A nanobody against the Staphylococcus aureus ribonuclease P protein

A serine on an exposed β-strand, offering both its backbone and its hydroxyl for hydrogen bonding, distinguished the site on the target, the protein component of Staphylococcus aureus ribonuclease P. All structures and changes in binding described here were computed, not measured.

Target sequence: MLLEKAYRIKKNADFQRIYKKGHSVANRQFVVYTCNNKEIDHFRLGISVSKKLGNAVLRNKIKRAIRENFKVHKSHILAKDIIVIARQPAKDMTTLQIQNSLEHVLKIAKVFNKKIK

Starting nanobody: DVQLVESGGGLVQPGGSLRLSCAASGRTVSSYTMGWFRQAPGKEREFVVAIFRDGFTPDAVSLEGRFTISRDNAKNTVYLQINSLRPEDTAVYYCASSRRETYGNFNKEEYYDYWGQGTLVTVSS

The two are predicted to dock like this:
């Protein structure tokens, strides 16, 4: 149990709002949507990994790697709604490569506390 | 010269389905990010879906799965399949194309440099 339930986006209406109104960025492996939310004091994370990427084992490996990255950086992530979508090249990556790519795209998305790190 | 021509709009009943087409010239649809936007009467134009150059569609989690973008490279055409139509889907639907090589803010109008004239979809009661 790497992230608490309060850190998860659950309502379909929240996904729709973030998708339509949020800012989007992408690198080769991930698309990230971010949206300001004045009602939260910590980030909320949504994850999408398509069945086209691979079997359930692979998809769960990628989802777990994304959640672990957010857990590791928990205190450095701004209080925003964040959706992470895995793209096809993520299926061929090691866990370390996933972590590096996530850090890259999340920096572009400006979701880290820009003071240090 | 880039031209995008939408077609397939019309009057439909709630719960129906419609497929919109966007015929492109001057750009190969598989070489550019293509998107669909819509503008309901009295509202701002809003993003619907996009397809990246590599065929990735970042819309898997939006619009309750009712909107699907696809393309036919042989016909140089992009499609928007709209299922389970609702009165609030009444809008002018626009096809758009982007020359950008990165995907930052692909859900925003400013990302796209060419637009079609639009096709009207009316969902009656």

Numbering ran sequentially along each chain, without an antibody scheme, and residues belong to the nanobody unless marked as the target's. Initially, CDR3 residues 105 to 108 lay along that serine, target S24, and the preceding turn. In CDR2, F52 and F56 rested against target V31 and R87, and D54 formed a salt bridge with the arginine. Framework residues met the helix bearing target Q16, Y19 and K20. Each design was made from, and compared with, the best so far, termed the working design.

Design 1. The mutations were F to H at position 56, G to P at 104 and F to Y at 106. Predicted affinity fell far below that of the starting nanobody. Both phenylalanines had touched target V31, while G104 had grazed target S24 and V25. No reliable pose emerged, so any explanation was tentative: the more polar rings may have suited the hydrophobic surface poorly, or proline may have distorted CDR3.

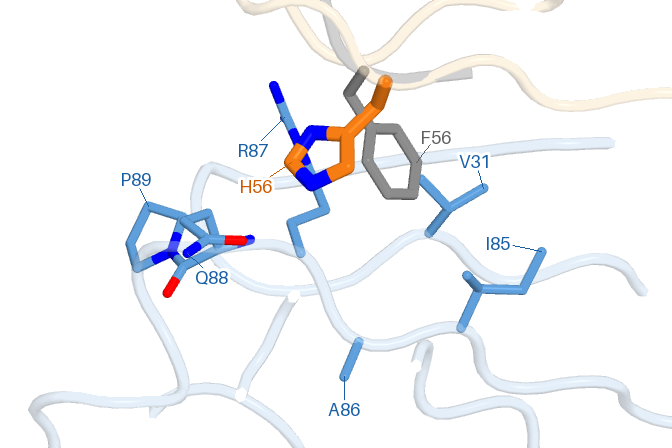
F to H at 56, overlaid on the earlier pose near target V31, I85 and R87, with the old side chain gray, the new one orange and target residues blue. Each close-up shows one of several predicted models, with close polar atoms joined by dashes; the text goes by what most predictions agree on, which may be fewer bonds.

Design 2. G to N at position 104 with F to M at 106 merited attention because it improved predicted binding. Where glycine had hardly made contact, N104 lay against target V25 and hydrogen-bonded to the backbone of target A26. M106 kept the backbone bond to target S24 and the packing on target Y33, but no longer packed against target S24 or V31. Elsewhere, P58 met target Y19 and D59 paired with target K52, while N107 lost its bond to target S24. Better anchoring along the strand plausibly helped, although neither mutation was tested alone. Both were carried forward.

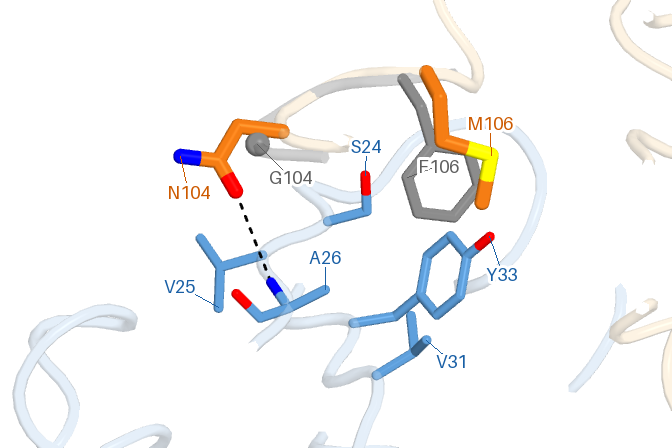
F to M at 106 and G to N at 104, beside target S24, V25, A26 and Y33.

Design 3. F to I at position 56, N to Q at 105 and N to S at 107 rendered the binder far less potent in the prediction. N107 had bonded to the backbone of target Y19 and G22, which a shorter serine might not reach. The variant could not be placed with confidence, leaving the cause unresolved.

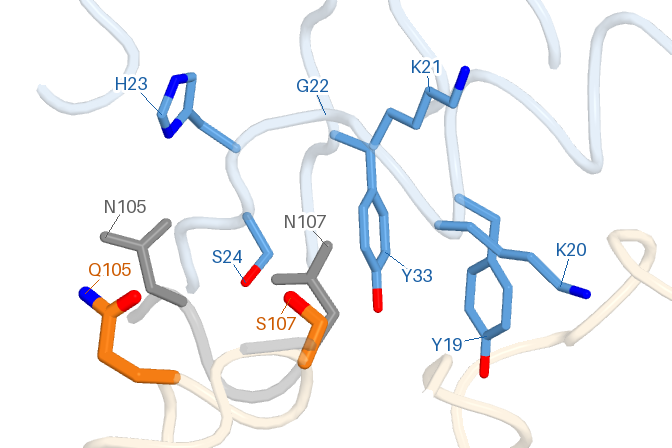
N to S at 107 and N to Q at 105, overlaid on the earlier pose near target Y19, G22 and S24.

Design 4. The variant with T to S at position 102, N to G at 105 and K to S at 108 was classed as strongly lowering predicted affinity. T102 had lacked a steady contact, N105 had held target S24 through its main chain, and K108 had bonded to the backbone of target K21 and G22. Losing the long lysine may have released that turn, though no dependable pose was available to show it.

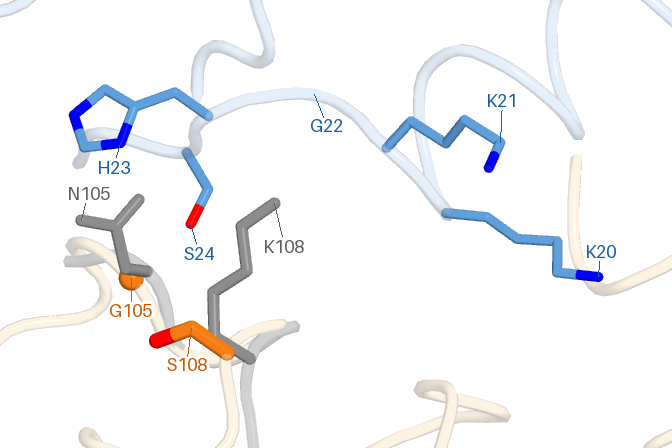
N to G at 105 and K to S at 108, near target K21, G22 and S24.

Design 5. Once T to S at position 57, T to S at 102 and N to G at 105 were in the sequence, predicted affinity was higher. T57 had only brushed target K52, and neither serine made a steady contact. G105 preserved the main-chain bonds to target S24, which required no side chain. N107 regained its bond to that serine as Y103 lost its own, and F56 left target I85. These shifts did not clearly explain the gain, but the overlap with design 4 pointed to lysine removal as the likely fault there. This became the working design.

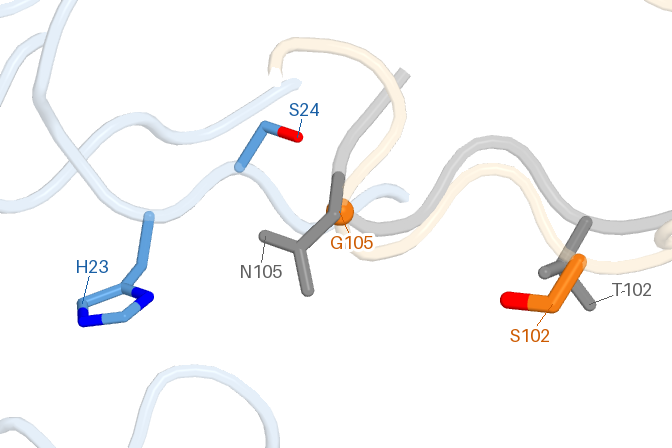
N to G at 105 and T to S at 102, with target H23 and S24.

Design 6. The mutations were G to S at position 105 and N to Y at 107. Computed affinity was greatly diminished relative to the working design. N107 had fitted among target Y19, G22, S24 and Y33, where a bulky ring probably could not reproduce the amide's hydrogen bonds. The new arrangement remained uncertain.

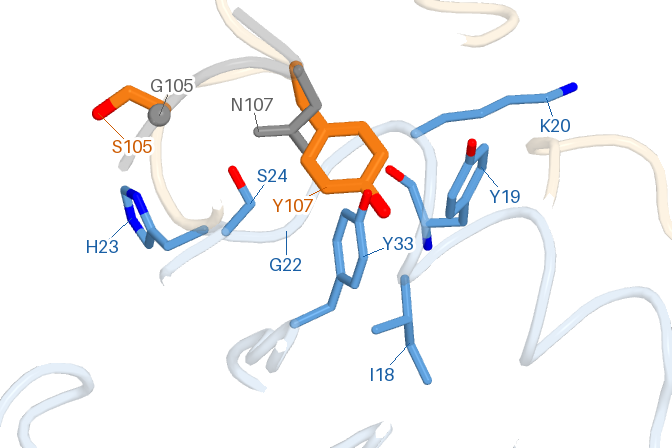
N to Y at 107 and G to S at 105, overlaid on the earlier pose near target Y19, S24 and Y33.

Design 7. P to I at position 58, G to F at 105 and M to F at 106 were of interest because together they severely impaired modelled binding. P58 had rested on target Y19 and I85, and the backbone at 105 and 106 had bonded to target S24. With no trustworthy pose, crowding at the strand and loss of proline's rigidity both remained possible causes.

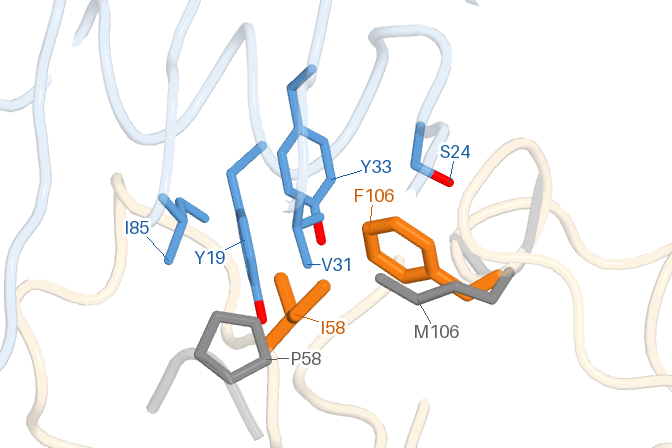
M to F at 106 and P to I at 58, overlaid on the earlier pose near target Y19, Y33 and I85.

Design 8. N to G at position 104, G to N at 105 and M to F at 106 left the binder with much lower predicted potency. These mutations restored the starting residues. N105 added a bond to the backbone of target S24 and F106 again reached target V31, but G104 gave up the hold on target V25 and A26. Farther away, V61 and L63 lost their backbone bonds to target Q16, which E64 now engaged, and P58 left target I85. The added contacts apparently did not offset the losses.

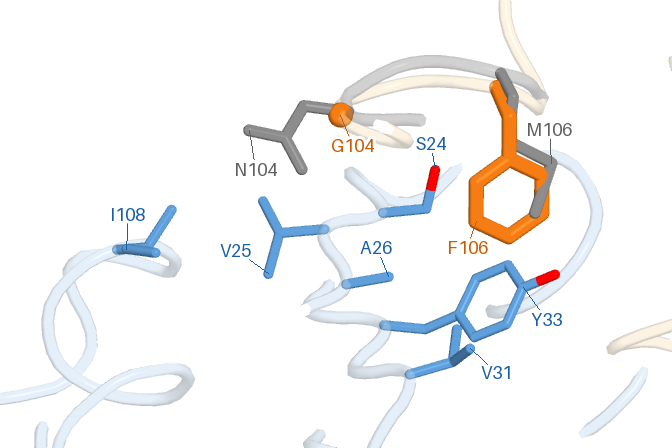
M to F at 106 and N to G at 104, beside target S24, V25, A26, V31 and Y33.

Design 9. The variant with F to L at position 52 and G to T at 105 was rated as sharply reducing computed affinity. F52 had covered target V31 and R87, and G105 had paired with target S24. Leucine lacks a flat aromatic face, and branched threonine might have disturbed the pairing, but no settled pose distinguished these explanations.

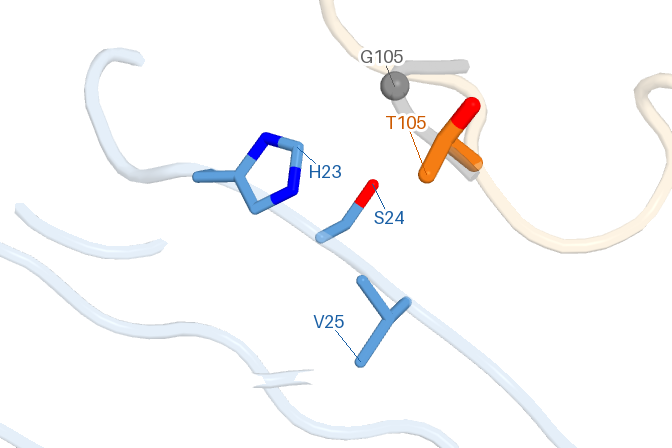
G to T at 105, beside target H23, S24 and V25.

Design 10. With F to P at position 56, Y to K at 103 and N to L at 107 in place, expected affinity was far lower. Y103 had been peripheral, whereas F56 had packed against target V31 and R87. The complex was poorly defined, although leucine's side chain could not have supplied the hydrogen bonds of N107, a plausible contributor.

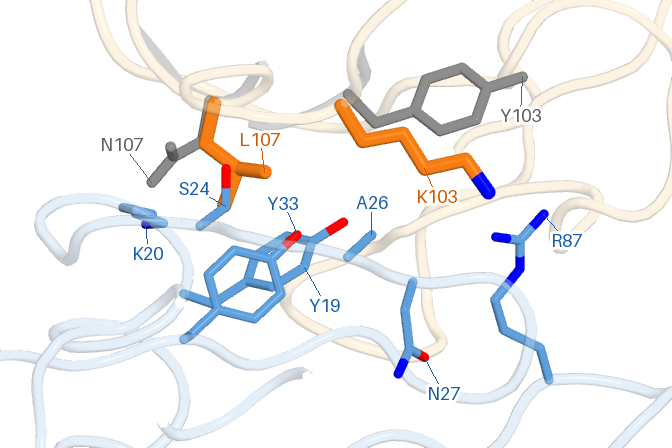
N to L at 107 and Y to K at 103, overlaid on the earlier pose near target Y19, S24, Y33 and R87.

Design 11. The mutations were M to L at position 106 and N to Q at 107. Predicted affinity dropped steeply against the working design. L106 kept the backbone bond to target S24 but packed on that serine instead of target Y33. Q107 still bonded to target Y19 and S24 and newly touched target H23, yet lost target G22. Although Y103 gained a bond to target S24, K108 released the backbone of target K21 and G22. Even conservative mutations thus seemed able to pull CDR3 off the turn.

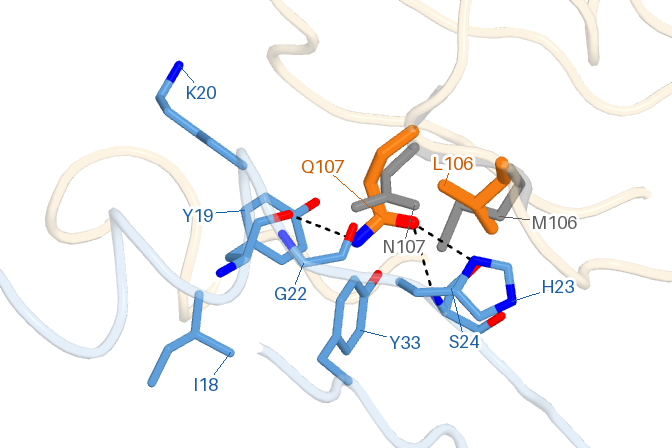
N to Q at 107 and M to L at 106, among target Y19, G22, H23, S24 and Y33.

Design 12. P to V at position 58 with N to H at 107 was notable for greatly weakening modelled binding. Both original residues had engaged target Y19, proline by packing and asparagine by bonding to its backbone. No convincing pose resulted; histidine, although polar, may have presented its donor and acceptor in an unsuitable geometry.

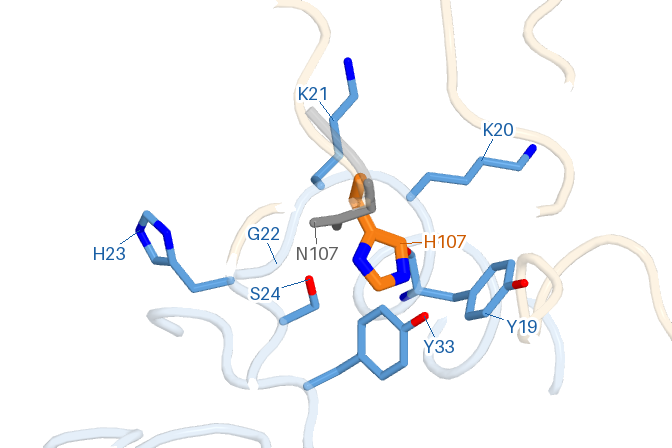
N to H at 107, overlaid on the earlier pose near target Y19, G22, S24 and Y33.

Design 13. F to V at position 52, N to Q at 104 and N to K at 107 made the predicted binding far less potent. The asparagines had bonded to the target backbone, so longer replacements may have overshot, while valine offered less surface to target V31 and R87. The new contacts could not be established.

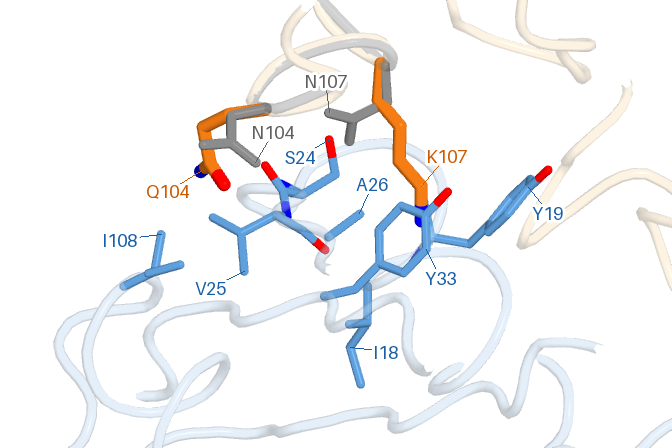
N to K at 107 and N to Q at 104, overlaid on the earlier pose near target Y19, V25, A26 and Y33.

Design 14. The variant with F to Y at position 52, F to E at 56 and P to F at 58 was predicted to be strongly affinity-lowering. These CDR2 residues had together covered target Y19, V31, I85 and R87. Glutamate might have paired with the arginine, but no reliable pose formed, perhaps because added charge and bulk disrupted largely nonpolar packing.

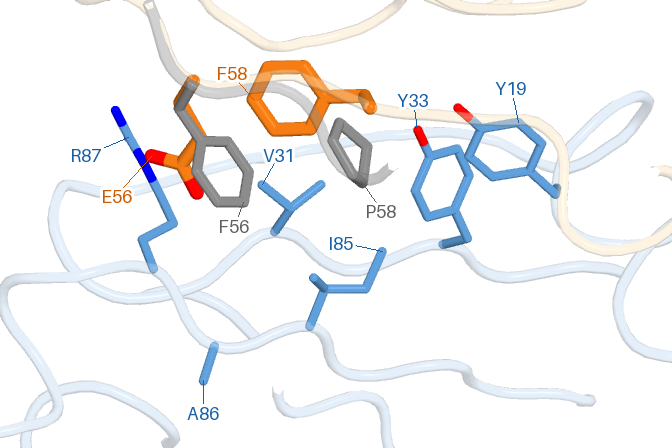
P to F at 58 and F to E at 56, overlaid on the earlier pose near target Y19, V31, I85 and R87.

Design 15. After F to I at position 52, Y to K at 103 and N to Y at 104 were introduced, computed affinity was much lower. The mutations removed a ring from target V31 and the amide bonded to target A26, and may have put positive charge near target R87. Their separate effects were unknown, as was the binding geometry.

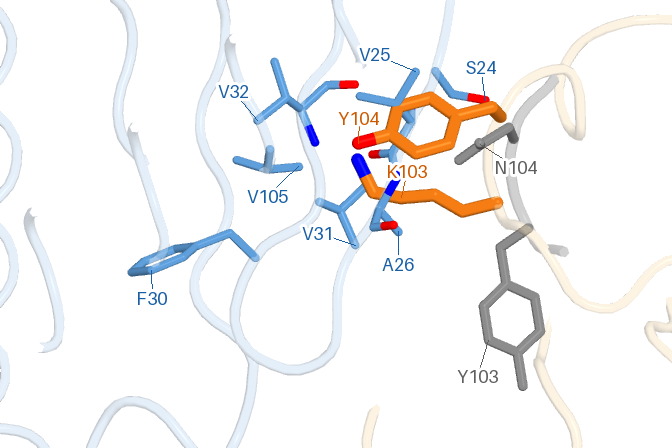
N to Y at 104 and Y to K at 103, overlaid on the earlier pose near target S24, V25 and A26.

Design 16. The mutations were D to S at position 59 and Y to F at 103. Modelled affinity was far weaker than in the working design. By this stage D59 only grazed target K52, and Y103 only skimmed target S24, A26 and R87. The variant had no dependable pose, and such marginal contacts did not explain the loss.

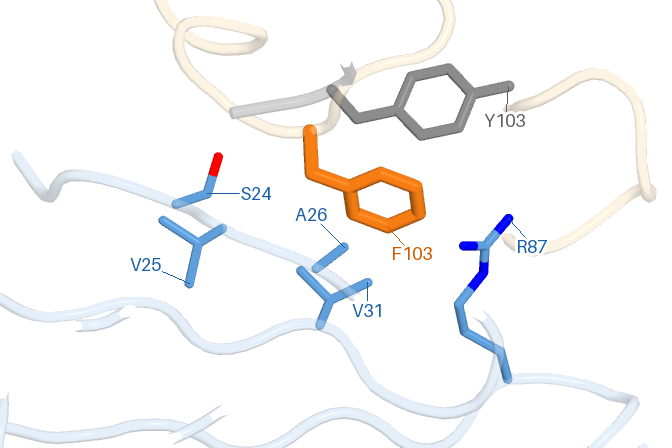
Y to F at 103, near target S24, A26 and R87.

Design 17. F to S at position 56, P to V at 58 and E to G at 101 deserved note because they badly impaired predicted binding. E101 had made no lasting contact, so lost CDR2 packing on target Y19, V31, I85 and R87 was the simpler interpretation. The uncertain pose also left room for an effect of glycine on CDR3 shape.

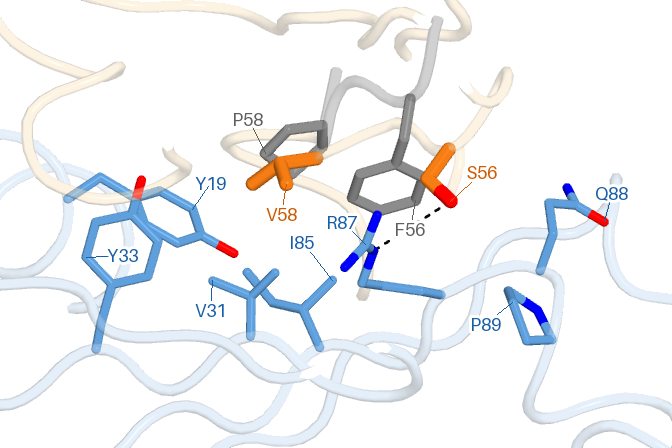
P to V at 58 and F to S at 56, near target Y19, V31, I85 and R87.

Design 18. F to W at position 56, G to E at 105 and N to S at 107 rendered the binder much less potent in the computed comparison. Tryptophan may have been too large for the place F56 occupied on target V31 and R87, while the other mutations altered residues bonded to target S24. No credible pose was obtained to separate these effects.

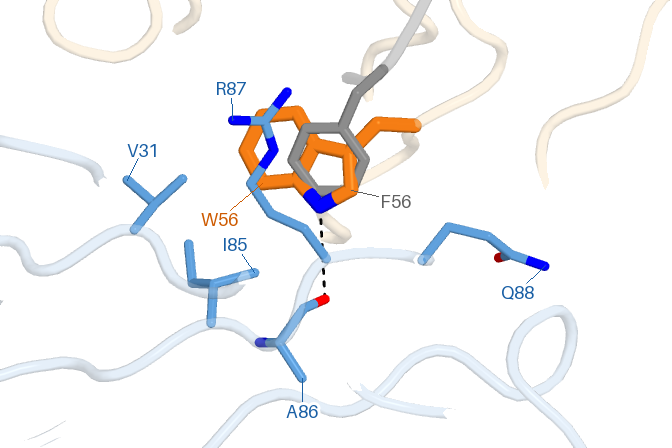
F to W at 56, near target V31, I85 and R87.

Design 5 was the best overall, with a confidently modelled interface and far better predicted binding than the start. It carried T to S at positions 57 and 102, G to N at 104, N to G at 105 and F to M at 106.

Final sequence: DVQLVESGGGLVQPGGSLRLSCAASGRTVSSYTMGWFRQAPGKEREFVVAIFRDGFSPDAVSLEGRFTISRDNAKNTVYLQINSLRPEDTAVYYCASSRRESYNGMNKEEYYDYWGQGTLVTVSS

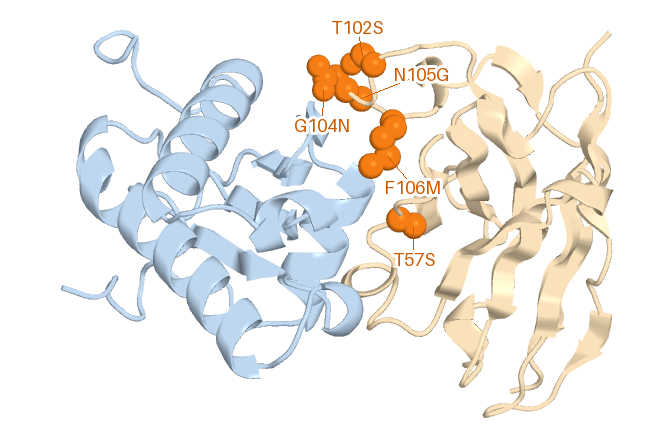
The final complex, with the target pale blue, the nanobody pale orange and side chains that differ from the start as orange spheres.

The predictions favored a CDR3 that followed the target's backbone from K21 to A26. This meant a short amide at 104 for target A26, glycine at 105 for main-chain pairing with target S24, flexible methionine at 106 against target Y33, and N107 and K108 to hold the turn. In CDR2 they favored keeping phenylalanines at 52 and 56 over target V31 and R87, and proline at 58 against target Y19 and I85. The salt bridges from D54 to target R87 and from E46 to target K20 persisted, as did framework contacts with the helix, but these were never tested by mutation.

The predictions disfavored designs that replaced N107, even with glutamine, shortened K108, put larger side chains in place of G105, or altered F52, F56 or P58. Because every design combined mutations, these preferences applied more firmly to the combinations than to any single residue.